A methionine, the second of an adjacent pair on one helix, lay at the centre of this site on a PTS sugar transporter subunit IIB from Atopobiaceae. Around it were a glycine-containing loop leading into that helix, a histidine on a nearby strand and a second loop bearing isoleucine and leucine.

Target sequence: MYKALVVCKAGMGSSMMLKIKADQVIKENGFPIITQHGSLDDIDSFGGDLILTQADFADKIEHPKAYVASVDSILNKDEIKKALEGFLATKDWKPSEQ

Starting minibinder, 75 residues: MNFFERIIKRLERKYRRVENKADEEERELFIGAMAYLEETYELQKRRGGRLSKKELKMFLEVAEEARDLLKKIEN

In silico complex, binder last:
């Protein structure tokens, strides 16, 4: 299971909404990802694998290890799915097998 | 009462009528949506009553999501 931090520039409301939509996409597609939402202050201490954020903010995120994925719309499940698939492609994960 | 406040207040009032029917996921989604709307309204006030076109569009989309959620909770 990969760990994702969901963070948005606007604050906790945006990250909560993005996390909830991302969790729906993860469940629907069987992605091996666990999410938590947080603030900008949580980025430096985050020890996980993925940061999911808004595209307007993605350029401002610096993390030594985590993959940074972004969406333009925090409500668009197709965008969220594609962002998560982009991360998983870097990990050699394959859906629903052995 | 201004446009943003009217929308927020109407959504809160509707939610209070149906909140005991909401499951945990629905409750969390509504709370998140309202936090976003409130944050955007605070930004609008800080800017002397102005929002960008993108910010206004997103406010309206989040409000619509909240409205649709309340309809689903109610039946």

All structures and effects on binding described here were computed, and none was measured in an experiment. Each variant was made from, and compared with, the best design up to that point, called the parent sequence. The starting design had no reliable predicted position on the target.

## Variant 1: Gly32 to Met

Gly32, in the binder's second helix, was mutated to Met; without a dependable pose, the glycine had no assignable contacts. With this mutation, engagement with the target was predicted to be impaired. The long, nonpolar side chain did not settle the binder into place, so no contacts were available to explain the drop.

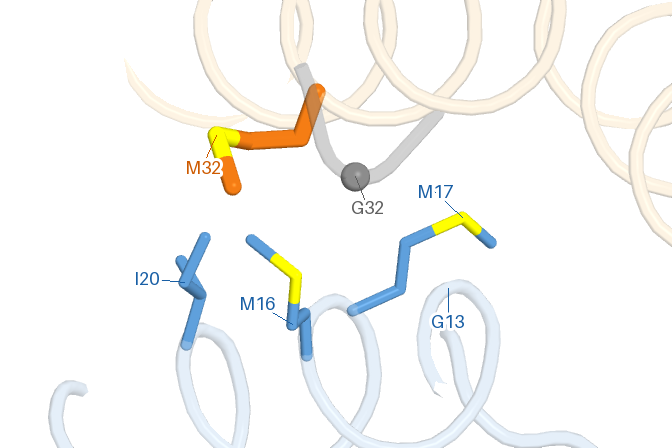
Gly32 to Met near target Gly13, Met16, Met17 and Ile20, with the old side chain gray, the new one orange and target residues blue. Dashes in these pictures mark polar contacts in a single prediction; the text follows the consensus of the predictions, so the two can differ.

## Variant 2: Glu39 to Val

Binder Glu39, further along that helix and also without known partners, became Val. Following the mutation, the complex showed weaker predicted binding. The pose remained uncertain. Valine lacks glutamate's hydrogen-bonding carboxylate and is less comfortable in a helix, and either difference could have mattered.

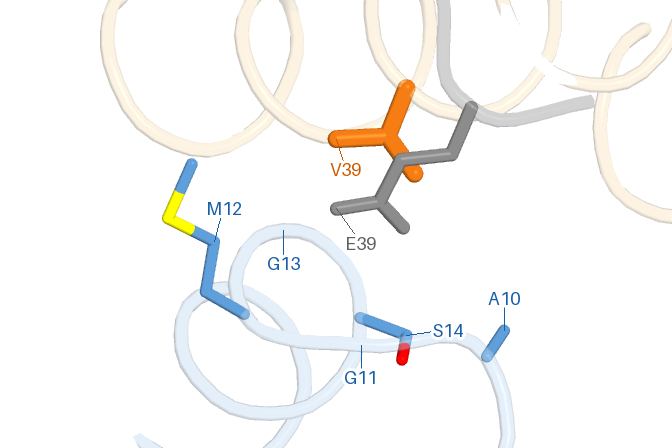
Glu39 to Val, with the target stretch from Ala10 to Ser14.

## Variant 3: Gly32 to Met and Tyr36 to Ile

Gly32 to Met was paired with Tyr36 to Ile, one helical turn away. Neither original residue had a reliable contact. The pair seemed to hurt binding in the model. Again no trustworthy pose emerged, and since Met32 had already been unfavorable alone, the effect of Ile36 was unclear.

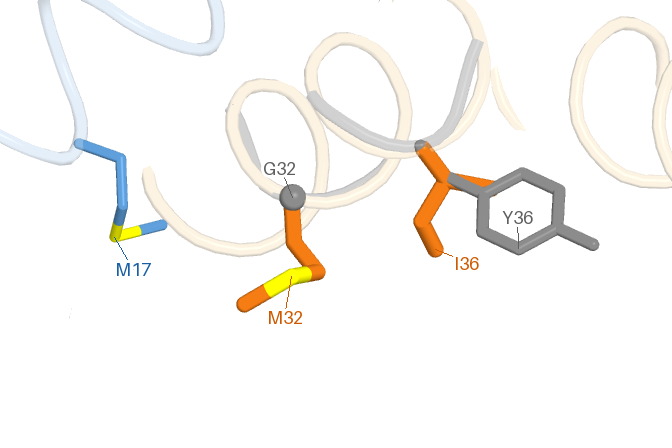
Gly32 to Met and Tyr36 to Ile near target Met17, with the old binder laid onto the new pose.

## Variant 4: Leu29 to Glu

Leu29, another second-helix residue with no established partner, was changed to Glu. According to the model, this likely had little effect on binding. The binder still lacked a defined position, so swapping a hydrocarbon for a charge revealed little. The starting design remained the parent sequence.

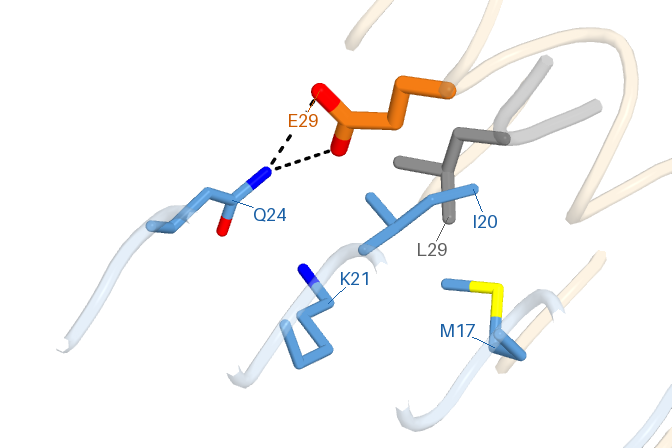
Leu29 to Glu, with target Met17, Ile20, Lys21 and Gln24.

## Variant 5: Glu28 to Phe and Tyr36 to Phe

Binder Glu28 and Tyr36, two turns apart and both without assignable contacts, each became Phe. The predicted affinity of this variant exceeded that of the parent sequence, and both mutations were carried forward.

A defined pose now appeared. Phe28 rested on target Met16 and Ile20, while Phe36 lay against Gly13, Ser14, Met17 and Ile74. Removing a charge and a hydroxyl probably gave the helix a face better matched to this largely nonpolar surface, although the variant did not separate the two contributions.

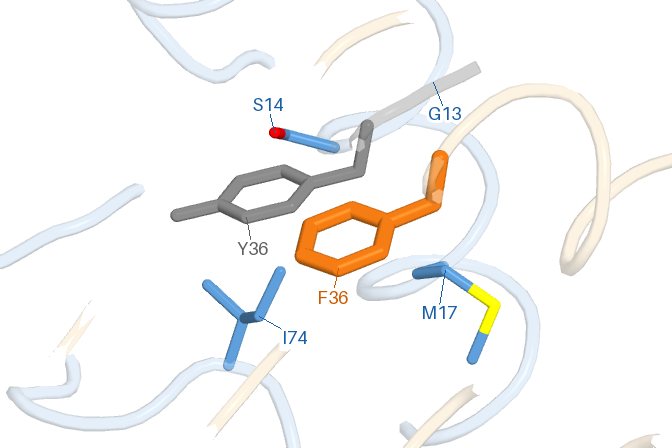
Tyr36 to Phe, with target Gly13, Ser14, Met17 and Ile74.

## Variant 6: Ile31 to Lys

Binder Ile31, which only grazed target Met16, was mutated to Lys. This counted as a predicted gain for binding, and Lys31 entered the parent sequence. The lysine packed against Met16, though binder Lys54 lost a hydrogen bond to the backbone of target Asp72. Lysine's long hydrocarbon stem may have covered the methionine while leaving its charged tip in water.

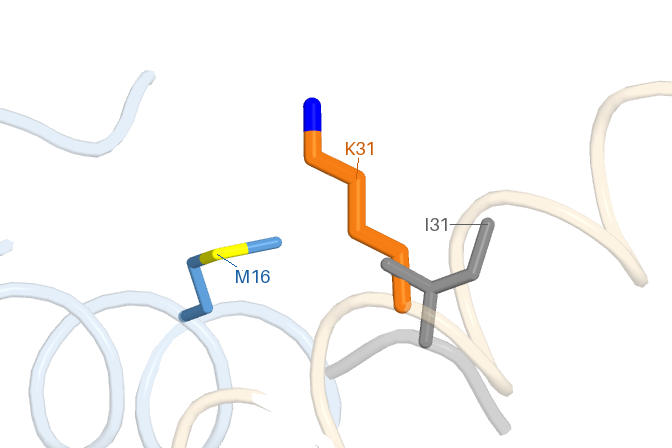
Ile31 to Lys, with target Met16.

## Variant 7: Leu29 to Ile

Binder Leu29, by now resting on target Ile20, became its isomer Ile. With this mutation, engagement was expected to be enhanced, and it was kept. Ile29 touched the same Ile20, while binder Phe36 lost contact with target Ser14 and binder Glu39 lost a hydrogen bond to the backbone of target Met12. The different branching may have fitted better, but the contacts did not explain the gain.

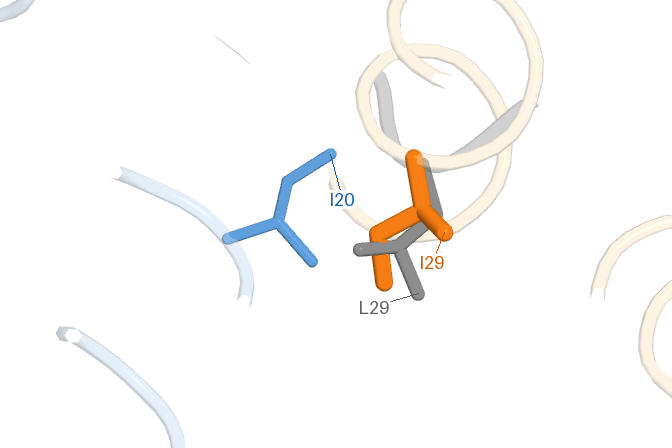
Leu29 to Ile, with target Ile20.

## Variant 8: Ala35 to Gly and Met58 to Trp

Binder Ala35, lightly touching target Gly13 and Met16, became Gly. Met58, in the third helix and packed against target Ile74 and Leu75, became Trp. Following these mutations, the complex showed severely impaired predicted binding, and neither was kept.

Gly35 brushed only Gly13, and Trp58 lay on Ser73 and Leu75. Binder Phe36 and Glu39 regained the contacts lost in variant 7, but Phe36 left target Gly13, binder Glu61 left Leu75 and binder Val62 left Met17. The bulky indole may have displaced the third helix, or glycine may have loosened the second.

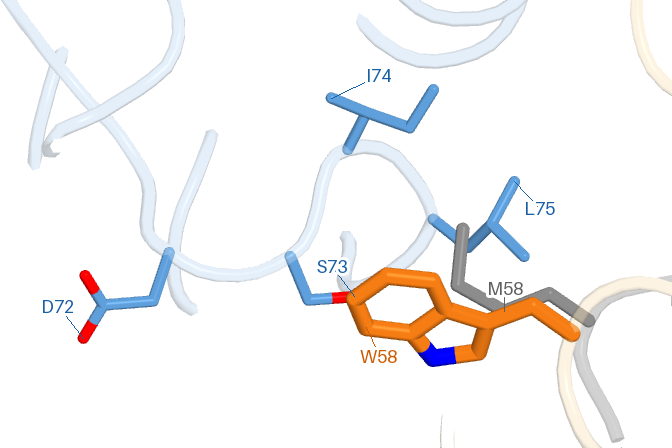
Met58 to Trp, with target Asp72, Ser73, Ile74 and Leu75.

## Variant 9: Phe28 to Trp and Val62 to Ile

In the parent sequence, binder Phe28 now contacted target Met16, Lys19, Ile20 and His37, and third-helix Val62 contacted Met17 and Leu75. They were enlarged to Trp and Ile, respectively. The pair seemed to hurt modelled binding badly and was dropped.

Trp28 held Met16 and His37 but lost Lys19 and Ile20. Ile62 kept the valine's partners, and binder Phe36 regained target Ser14. A poor fit of the larger ring was plausible, though crowding by Ile62 could not be excluded.

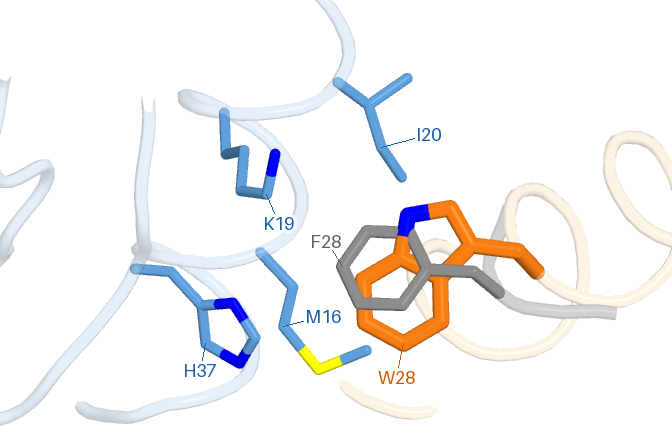
Phe28 to Trp, with target Met16, Lys19, Ile20 and His37.

## Variant 10: Glu39 to Tyr

Binder Glu39 was mutated to Tyr. The glutamate had nestled against target Ala10, Gly11 and Gly13, hydrogen bonding to the backbone of Gly13 and Ser14 and to the Ser14 side chain. By the model's account, the mutation likely diminished binding greatly.

The binder no longer had a reliable pose. Backbone NH groups at the start of a helix make a good seat for an anion, and the carboxylate probably occupied such a seat. Neither tyrosine nor the earlier valine could supply that charge.

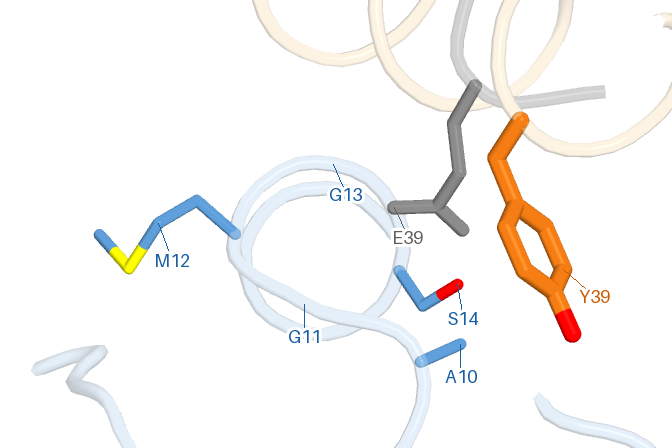
Glu39 to Tyr, with the target stretch from Ala10 to Ser14.

## Variant 11: Ala33 to Phe and Ala35 to Gly

Binder Ala33, just within reach of target Met17, became Phe, and Ala35, skimming Gly13 and Met16, became Gly. The computed affinity trailed far behind that of the parent sequence. Phe33 packed on Met17, while Gly35 retained only a slight touch on Gly13. The ring may have been awkward there, or glycine may have weakened the helix. Both variants containing Gly35 fared badly, but neither isolated it.

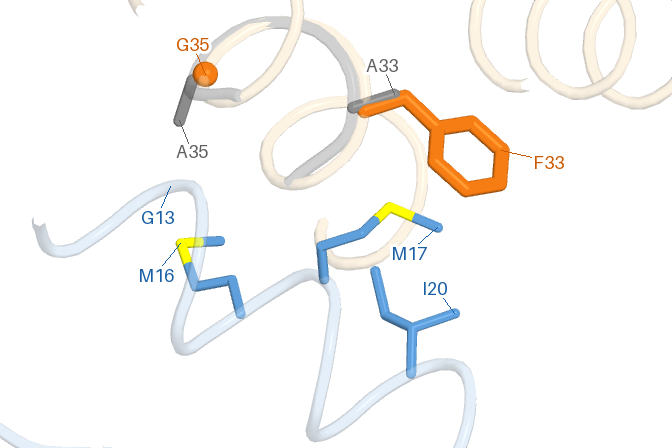
Ala33 to Phe and Ala35 to Gly, with target Gly13, Met16, Met17 and Ile20.

## Variant 12: Phe28 to Glu and Glu38 to Lys

Binder Phe28 reverted from the ring on target Met16, Lys19, Ile20 and His37 to its original Glu, and Glu38, which had no consistent target contact, became Lys. Together they amounted to a large predicted loss for binding. Glu28 scarcely reached Ile20, and Lys38 found no steady partner. The lost aromatic packing was the likelier cause, although the charge reversal could have contributed.

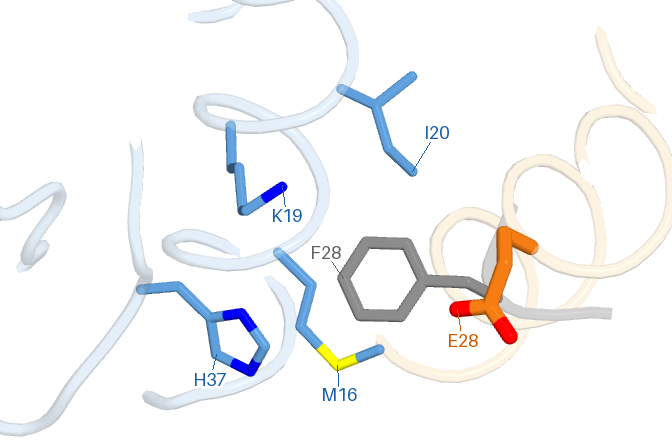
Phe28 to Glu, with target Met16, Lys19, Ile20 and His37.

## Variant 13: Glu65 to Arg

Glu65, in the binder's third helix, formed a salt bridge with target Lys21 and was mutated to Arg. With this change, engagement was predicted to be strongly impaired. Arg65 placed a positive charge beside the lysine, presumably turning attraction into repulsion. A new hydrogen bond from binder Glu39 to the backbone of target Gly11 did not compensate.

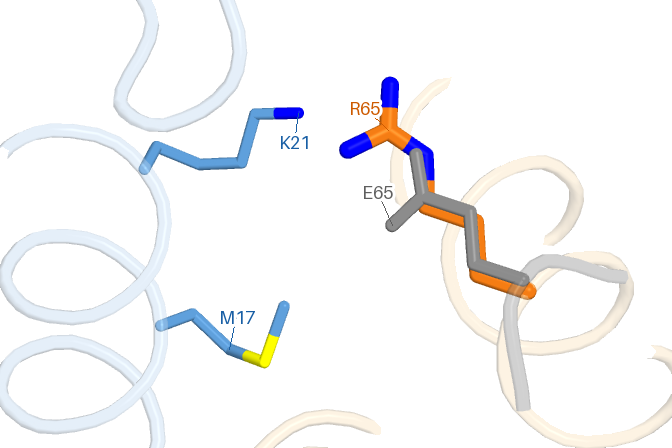
Glu65 to Arg, with target Met17 and Lys21.

## Variant 14: Ala33 to Leu

Binder Ala33, with its marginal touch on target Met17, was changed to Leu. Following the mutation, the complex showed much poorer predicted binding. Leu33 packed on Met17, as Phe33 had, so the contacts did not account for the loss. Adding hydrophobic bulk beside the methionine was evidently not enough to improve the fit.

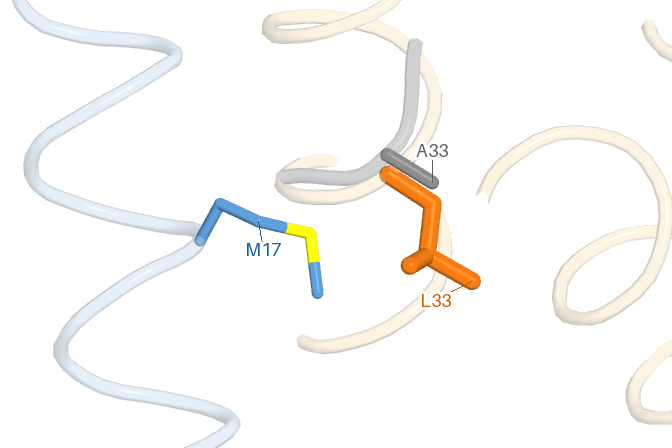
Ala33 to Leu, with target Met17.

## Variant 15: Gly32 to Val

Binder Gly32, which lay close to target Gly13, Met16, Met17 and Ile20 while hardly touching them, became Val. This seemed to hurt binding severely in the model, and the defined pose disappeared. The two helices probably approached too closely here to admit a branched side chain. A lack of room would also fit the earlier results with Met32.

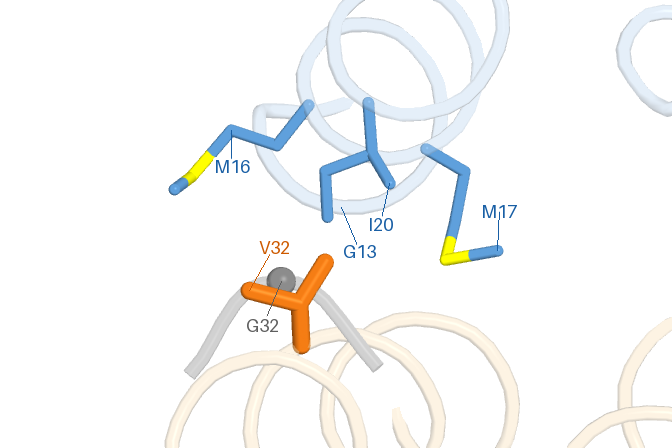
Gly32 to Val, with target Gly13, Met16, Met17 and Ile20.

## Variant 16: Phe28 to Leu

Binder Phe28, spanning target Met16, Lys19, Ile20 and His37, was mutated to Leu. The model indicated that this likely diminished binding by a wide margin. Leu28 made only glancing contact with Ile20. As the sole mutation, it suggested that hydrophobicity alone was insufficient: the patch seemed to need the reach and shape of a phenyl ring, consistent with the Trp and Glu variants.

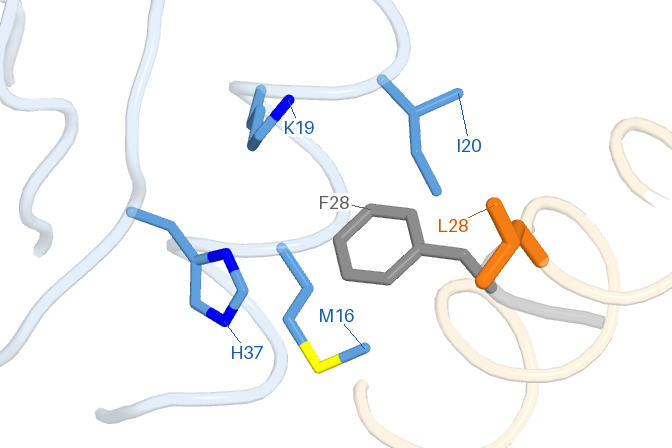
Phe28 to Leu, with target Met16, Lys19, Ile20 and His37.

## Variant 17: Ala33 to Gln and Met58 to Asp

Binder Ala33, at the edge of target Met17, became Gln, and Met58, resting on Ile74 and Leu75, became Asp. The predicted affinity exceeded that of the parent sequence, and both mutations were retained.

Gln33 packed on Met17, while Asp58 kept Leu75 and gave up Ile74. Glutamine's unbranched stem and polar tip may have suited the spot better than Leu or Phe, or Asp58 may have supplied the benefit. The contacts did not settle the question.

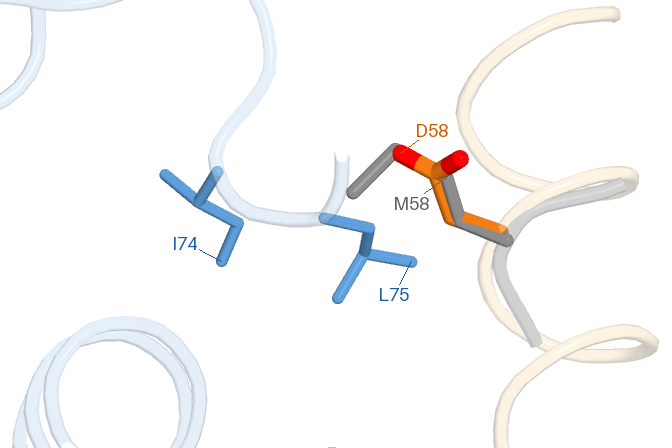
Met58 to Asp, with target Ile74 and Leu75.

## What the target wants

Variant 17 was the best design overall, with a confidently modelled interface and far better predicted binding than the start. It carried Phe28, Ile29, Lys31, Gln33, Phe36 and Asp58 as its mutations.

Final sequence: MNFFERIIKRLERKYRRVENKADEEERFIFKGQMAFLEETYELQKRRGGRLSKKELKDFLEVAEEARDLLKKIEN

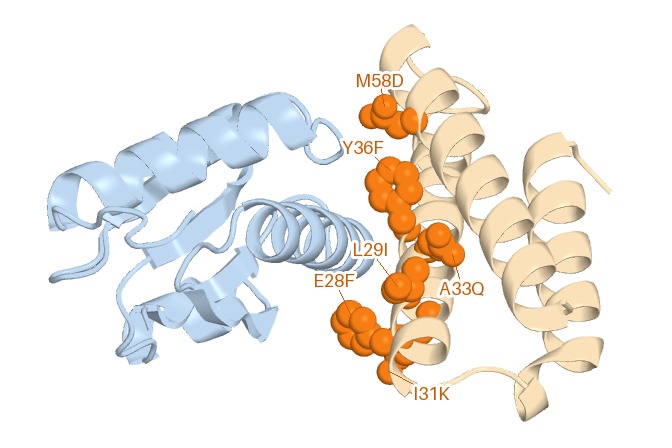
The whole final complex, with the target pale blue, the binder pale orange and side chains that differ from the start as orange spheres.

The predictions favored a binder helix lying close against the target's methionine pair. The clearest preferences were for Phe28 across target Met16, Lys19, Ile20 and His37, side-chain-free Gly32 at the close approach, Glu39 hydrogen bonded to Gly13 and Ser14, and acidic Glu65 opposite Lys21. Binder Ile29 on Ile20 and Lys31 on Met16 each helped individually.

Binder Phe36 covered target Gly13, Met17 and Ile74, and Gln33 touched Met17. From the third helix, Lys54, Asp58 and Val62 met the target's Ser73 and Leu75, with Val62 also reaching Met17. These residues belonged to the favored interface, but none was tested alone.

The predictions argued against Leu at binder position 28, Met or Val at 32, Leu at 33, loss of the carboxylate at 39 and a positive charge at 65. Trp28, Glu28, Phe33, Gly35, Trp58 and Ile62 appeared in unfavorable pairs and warranted caution. Overall, the model favored close shape fit and well-placed acidic groups over added hydrophobic bulk.